# Mutating a nanobody against toxin CcdB

Target, toxin CcdB from Lelliottia: MQFTVYRNANKSTVYPYLLDVQSDIIDDLDKRMMIPLSPVDKFPGKWPDRIMPIVRLTDGNDYFAIVIEMVGVPKRGIGADFCSAMTYRNEIKAAIDFVFDGI

Starting nanobody, numbered sequentially along the chain: QVQLVESGGGPVEAGGSLRLSCAASGRTFDIFVMAWFRQAPGKEREFLSVLVLKTGFTSIADSVKGRFTMSRDPAKITVYLQMNGLKPEDTAVYYCAAKRLSTEIPKSPEDLFDDWGQGTQVTVSS

Here is the predicted structure of the unmutated complex.
């Protein structure tokens, strides 16, 4: 479901979660378009917030949404749903638009 | 199989300007974005700017906004960093990096950019 955060089924400490950005109207594909989420402490230093917006998940931790790594993930690589990121919809869409449309 | 070569570094007085270049060669057709970073001695690598090659759109770090601008040569895979109003704090090795289109989730944070240049030294004297 769009703007739902799922666990990474391939178990990754660097990218433990996947953010679904695919339209819910398009649900019959073998893959879904996902943005990997990484704990902010995995990326030391200063990083561009326009293409790596920060989302806080229900575990109380901050994660970079790494828009330039958006990729189609096979449904078998998509684990259990964890939480909603709907409150970050505008920030995530702005980052996607910047990478692909520049506005 | 991509080589990135930075140039244009060197000594400069405070308040001066430099223009860095990064030329990409080899297998360049799938490069998606290029970026500039810098690293001062004993400090972590700092992001400066990123450019989406297809559109030319840029984002620049707040620490250098208004002083640094990134651009590209549309005829070749070359990006530039124009640095104005240079300060002694800007003294660092400046790195160019490139990211190819992703086909799978990366395995580590240092793999976010696929290719890195050797760096060019910028030294700003007071």
């Amino acid at each position: 479901m769009q703007f739902t955060v799922y666990r990474n089924a391939n178990k990754s400490t660097v990218y433990p979660y996947l953010l679904d950005v695919q339209s819910d109207i398009i649900d019959d594909l073998d893959k879904r378009m996902m943005i990997p989420l990484s704990p902010v402490d995995k990326f030391p230093g200063k990083w561009p917030d326009r293409i790596m917006p920060i989302v806080r998940l229900t575990d109380g931790n901050d994660y970079f949404a790494i828009v330039i790594e958006m990729v189609g993930v096979p449904k078998r690589g998509i684990g259990a749903d964890f939480c909603s990121a709907m409150t970050y919809r505008n920030e995530i869409k702005a980052a996607i638009d910047f990478v692909f449309d520049g506005i | 199989q991509v080589q990135l070569v930075e140039s244009g570094g060197g000594p400069v007085e405070a308040g001066g300007s430099l223009r860095l270049s990064c030329a990409a060669s080899g297998r360049t057709f799938d490069i998606f974005v290029m970026a500039w970073f810098r690293q001062a001695p004993g400090k972590e690598r700092e992001f400066l700017s990123v450019l989406v090659l297809k559109t030319g759109f840029t984002s620049i770090a707040d620490s250098v906004k208004g002083r640094f601008t990134m651009s590209r040569d549309p005829a070749k895979i070359t990006v530039y960093l124009q640095m104005n109003g240079l300060k002694p704090e800007d003294t660092a090795v400046y790195y160019c990096a490139a990211k190819r289109l992703s086909t799978e989730i990366p395995k580590s944070p240092e793999d976010l950019f696929d290719d890195w240049g050797q760096g060019t030294q910028v030294t700003v004297s007071s």

Nothing here is measured in an assay; all structures and effects on binding are a model's predictions.

## CDR3 and a position in CDR2

Q: How does K99L, in the nanobody's CDR3, compare with the starting design, which serves as the parent?

A: It is predicted to be deleterious. The mutation replaces a positive charge with a hydrophobic side chain, but neither design has a reliably modelled position on CcdB, so no contact explains the result.

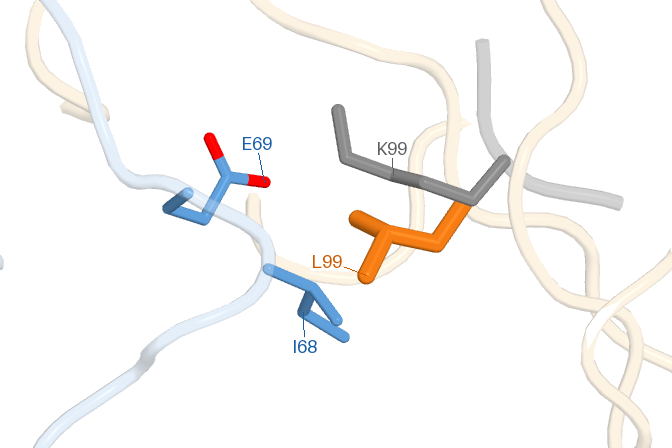
K99L near target Ile68 and Glu69, with the old side chain in gray, the new one in orange and target residues in blue. Dashes in these pictures mark polar contacts in a single prediction; the text follows the consensus of the predictions, so the two can differ.

Q: What happens when P109T and L112Y are made together in CDR3?

A: The pair is expected to reduce affinity. Threonine frees a backbone that proline constrained, while tyrosine adds a ring and a hydroxyl. The binding geometry remains uncertain, and neither mutation can be blamed alone.

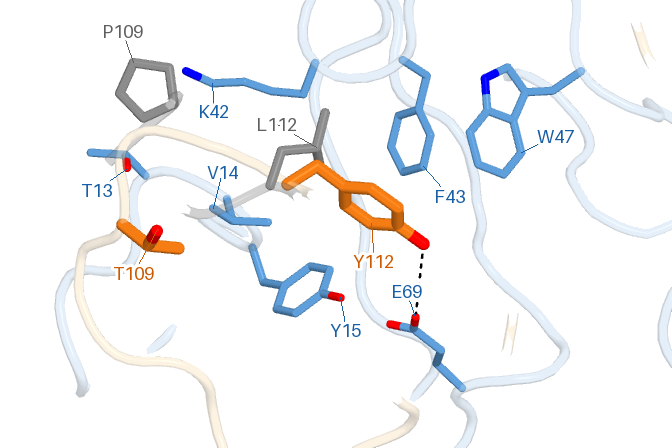
P109T and L112Y near target Val14, Tyr15, Phe43 and Trp47, with the old binder laid onto the new pose.

Q: What does the larger aromatic side chain of F113W do in CDR3?

A: It is predicted to be neutral, and the parent stays. With either ring, the nanobody's placement is too uncertain to assign contacts.

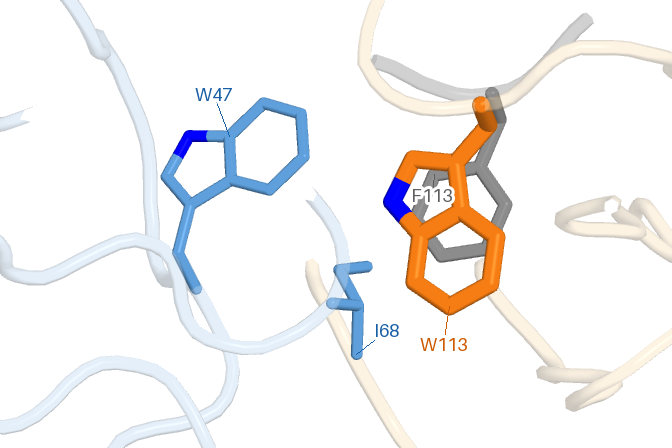
F113W near target Trp47 and Ile68.

Q: How does reversing a CDR3 charge with K99D fare?

A: This candidate is expected to reduce affinity. There are no dependable contacts to interpret, though the losses with both leucine and aspartate suggest that lysine supplies something useful, perhaps its positive charge.

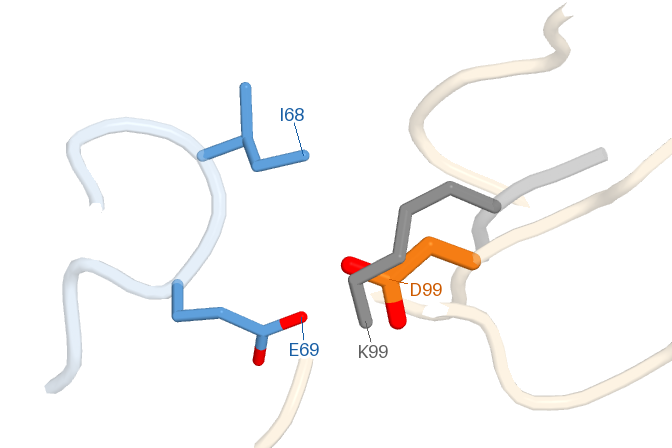
K99D near target Ile68 and Glu69.

Q: What follows from combining F57Y in CDR2 with S108F in CDR3?

A: The combination is predicted to be deleterious. One mutation adds a hydroxyl to a ring, and the other makes a small polar residue bulky and hydrophobic. Their effects cannot be separated, and the modelled complex is too doubtful to supply a reason.

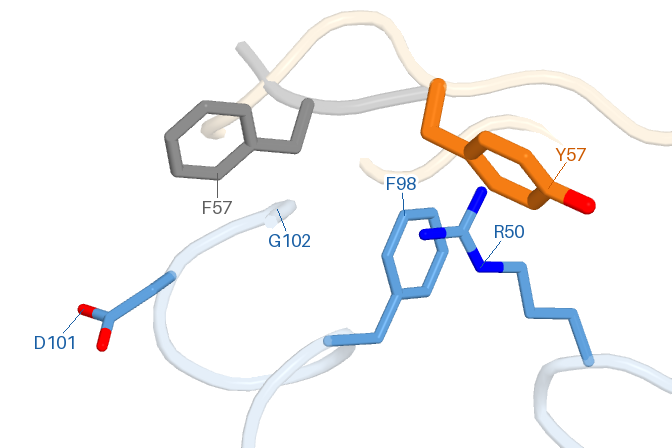
F57Y near target Arg50, Phe98, Asp101 and Gly102.

Q: What about a smaller, more polar ring in CDR3, with F113H?

A: Histidine is expected to reduce affinity. Since tryptophan is tolerated, this position may prefer a large, hydrophobic ring, although no trustworthy pose supports that inference.

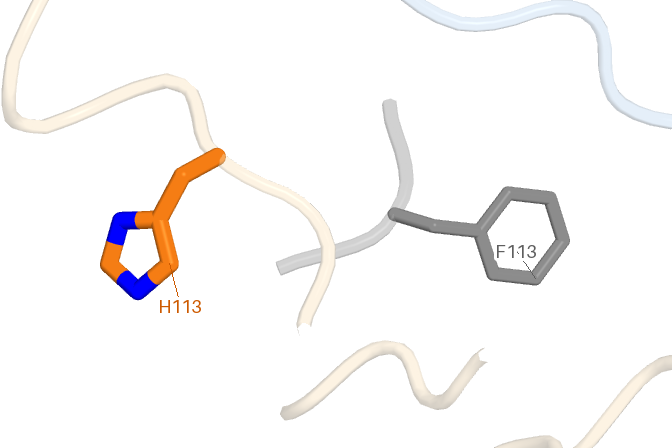
F113H with the old binder laid onto the new pose and no target residue close enough to draw.

Q: How does S102F in CDR3 compare with the parent?

A: It is predicted to be deleterious, so the starting design remains the parent. Phenylalanine adds bulk and removes a hydrogen-bonding group, but the unsettled pose leaves it unclear which matters.

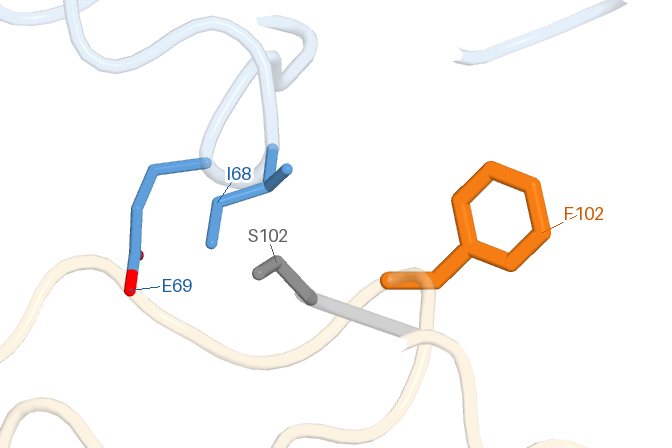
S102F near target Ile68 and Glu69.

## CDR1 and CDR3

Q: What is the effect of F32L in CDR1?

A: It is expected to enhance affinity, and this candidate becomes the parent. The nanobody now has a well-defined pose, with its Leu32 resting against Val99 and Phe100 on a target helix. Leucine keeps the position hydrophobic and may fit this patch more easily than a rigid ring.

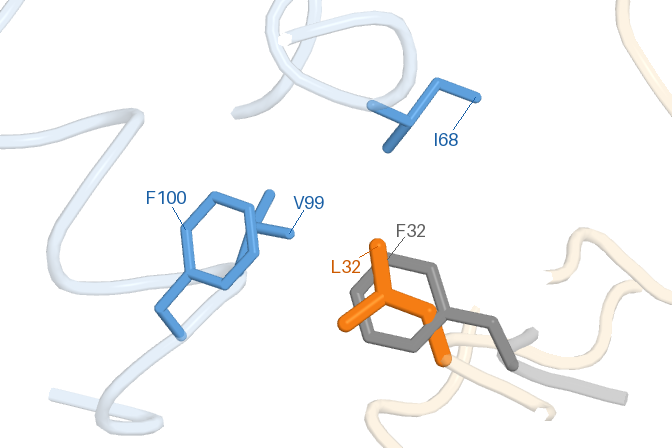
F32L near target Ile68, Val99 and Phe100.

Q: With F32L in place, what do S108L and F113I do in CDR3?

A: Together they are predicted to be strongly deleterious. In the parent, binder Ser108 grazes target Tyr15 and binder Phe113 lies against target Trp47, whereas the candidate can no longer be placed reliably. Crowding by leucine, loss of the aromatic contact, or both could be responsible.

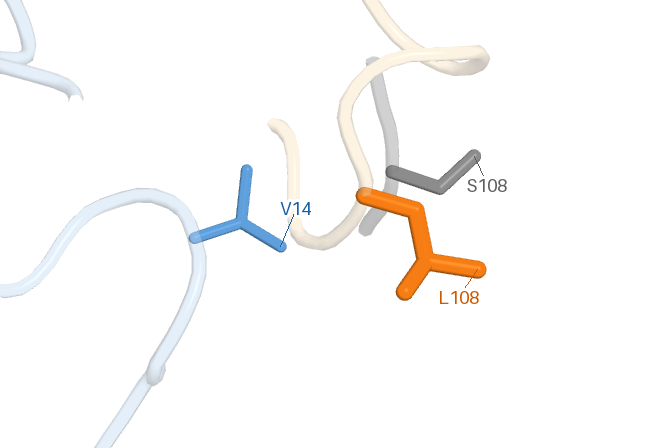
S108L near target Val14.

Q: How does exchanging polar side chains with S102N in CDR3 turn out?

A: It is predicted to be neutral and is not kept. Binder Ser102 hydrogen-bonds to target Glu69 and sits against both that residue and target Val71. Asparagine keeps the packing and bonds to the Glu69 backbone. Taken with S102F on the earlier parent, this suggests a site suited to compact polar residues.

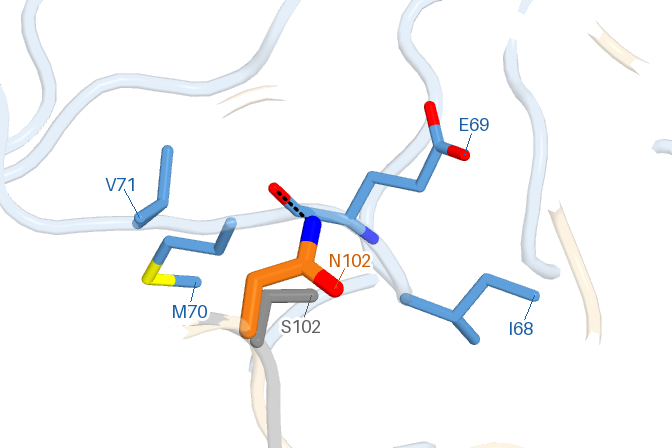
S102N near target Ile68, Glu69, Met70 and Val71.

Q: What comes of pairing F29S in CDR1 with L101I in CDR3?

A: The pair is predicted to be beneficial, and both mutations join F32L in the parent. Binder position 29 has no persistent target contact before or after, and Ile101 loses the glancing contact that Leu101 makes with target Phe100. The contacts therefore do not explain the gain, and neither mutation can take the credit alone.

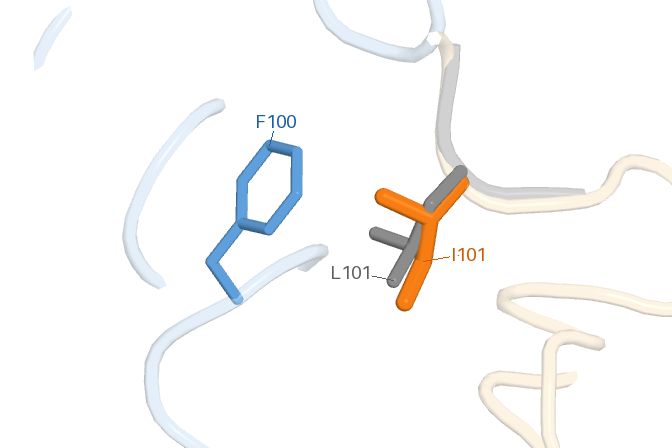
L101I near target Phe100.

## The CDR2 and CDR3 surfaces

Q: How does the parent respond to V52I in CDR2 plus I105F in CDR3?

A: These mutations are expected to reduce affinity. Binder Ile52 meets target Phe98 and Val99, as valine does. Binder Phe105 keeps isoleucine's contacts with target Tyr15 and Leu18 but trades Val73 for Pro36 and Val71.

Elsewhere, the nanobody framework gains contacts with target Gly45 and Lys46, including a backbone hydrogen bond. Meanwhile, binder Leu32 leaves target Phe100, binder Thr55 leaves target Gly102, and binder Ser102 loses its hydrogen bond to target Glu69. The added bulk may shift the whole nanobody at the expense of its loop contacts.

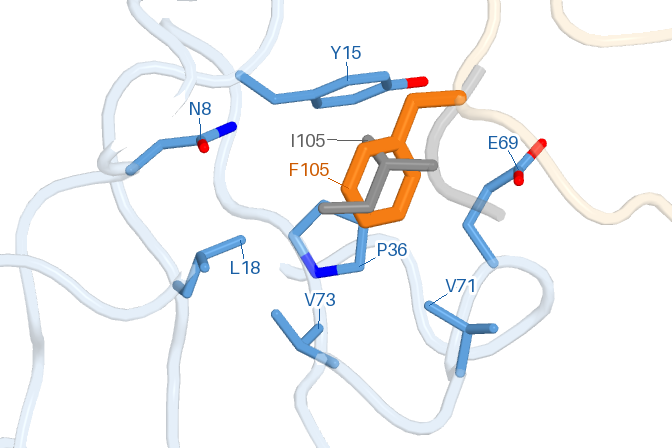
I105F near target Tyr15, Leu18, Pro36, Val71 and Val73.

Q: What does V52L do by itself in CDR2?

A: It is expected to reduce affinity sharply. Binder Val52 nestles against target Phe98 and Val99, but with leucine the pose becomes uncertain. Leucine is longer and branches farther from the backbone, so shape may matter here as much as hydrophobicity.

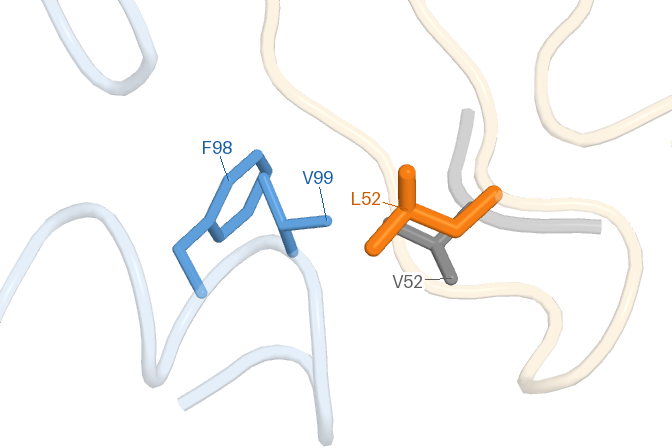
V52L near target Phe98 and Val99.

Q: What is the result of removing a methyl group in CDR2 with T58S?

A: Affinity is expected to stay about the same, and the parent is retained. Binder Thr58 only brushes target Arg50 and Phe98, and serine keeps the light touch on Phe98. Binder Leu112 also gains a contact with target Met52. The methyl group appears to contribute little.

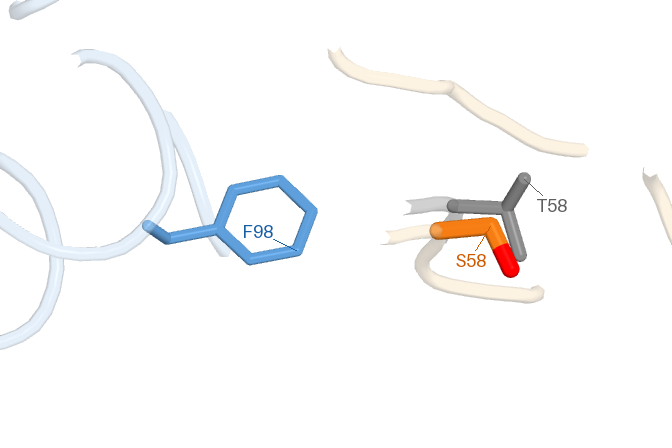
T58S near target Phe98.

Q: How does shortening an acidic CDR3 side chain with E110D fare?

A: This mutation is predicted to be neutral and is not carried forward. The charge is preserved and neither residue consistently touches CcdB, which probably accounts for the result.

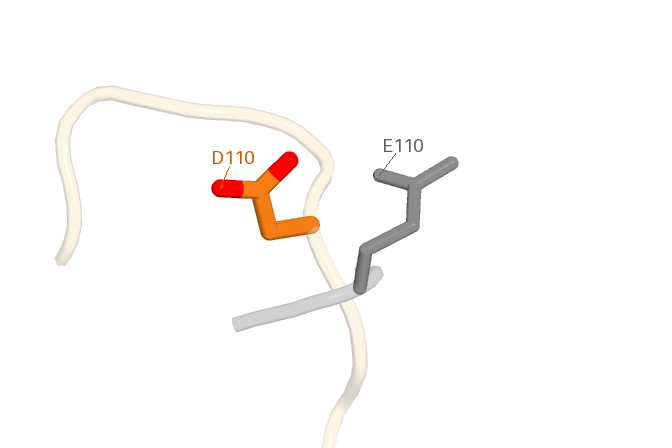
E110D, with no target residue close enough to draw.

Q: What happens when F57R replaces a CDR2 ring with a charged side chain?

A: It is expected to enhance affinity greatly, and the candidate becomes the parent. Like phenylalanine, binder Arg57 lies against target Phe98, but it also hydrogen-bonds to the backbone of target Asp97, Phe98 and Asp101. Binder Thr55 loses its contact with target Gly102.

Arginine's hydrocarbon stem can preserve packing while its guanidinium group donates hydrogen bonds. The end of a helix often exposes backbone carbonyls, which plausibly explains the fit here.

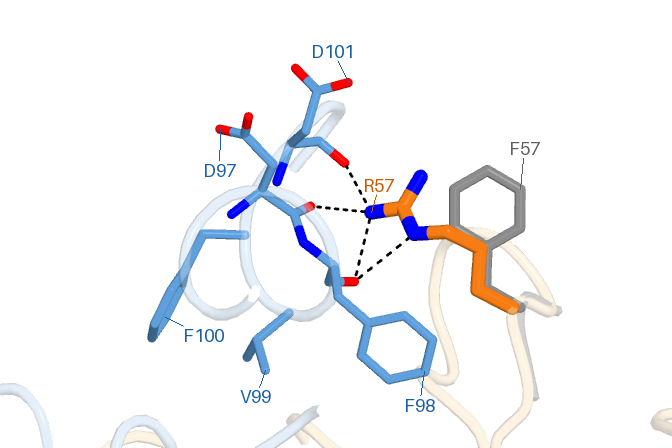
F57R near target Asp97, Phe98, Val99, Phe100 and Asp101.

Q: What is the effect of P106F together with P109F in CDR3?

A: The candidate is predicted to be strongly deleterious and is set aside. Binder position 106 exchanges target Tyr15 and Glu69 for Asn10, while position 109 keeps target Val14 and Phe43 but loses Lys42.

Although binder Phe113 gains contact with target Trp47, binder Ser102 and Ile105 part from target Val71 and Tyr15, respectively. Binder Arg57 also loses its hydrogen bond to target Phe98. Such widespread changes suggest that one or both prolines hold CDR3 in shape.

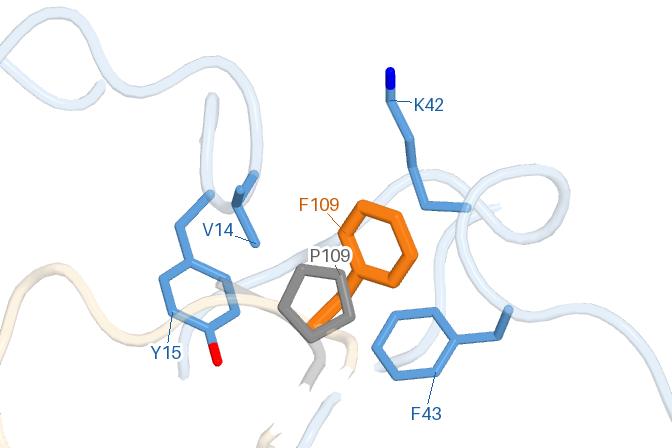
P109F near target Val14, Tyr15, Lys42 and Phe43.

## The whole interface

The best design overall carries F29S, F32L, F57R and L101I. It has a confidently modelled interface and is predicted to bind far better than the starting nanobody.

Final sequence: QVQLVESGGGPVEAGGSLRLSCAASGRTSDILVMAWFRQAPGKEREFLSVLVLKTGRTSIADSVKGRFTMSRDPAKITVYLQMNGLKPEDTAVYYCAAKRISTEIPKSPEDLFDDWGQGTQVTVSS

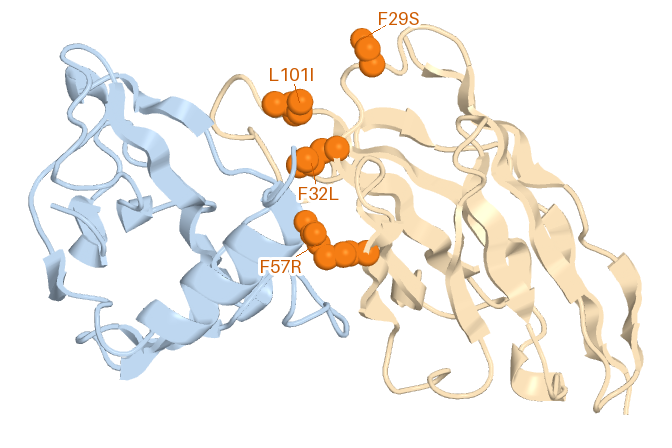
The final complex, with CcdB in pale blue, the nanobody in pale orange and the side chains changed by F29S, F32L, F57R and L101I as orange spheres.

At CcdB's C-terminal helix, the predictions favor modest aliphatic side chains beside a long hydrogen-bond donor. Binder Leu32 covers target Ile68, Val99 and Phe100, binder Val52 meets target Phe98 and Val99, and binder Arg57 reaches the target backbone.

Around target Glu69, they favor a positive charge and a compact polar group. Binder Lys99 forms a salt bridge there in the final model, a possible reason for the earlier losses with leucine and aspartate. Serine or asparagine at binder position 102 supplies a hydrogen bond.

Nonpolar packing completes much of the modelled interface. Binder Ile105 and Pro106 lie against target Tyr15, and binder Pro109 and Leu112 against target Phe43, though these positions are tested only in paired mutations. The nanobody's untested framework residues Phe37 and Phe47 meet target Trp47 and Pro48, respectively.

On the binder, the predictions favor keeping the CDR3 prolines and the charge at position 99, and avoiding leucine at 52, phenylalanine at 102 and histidine at 113. Less certainly, they also argue against extra bulk at 105, 108 and 112.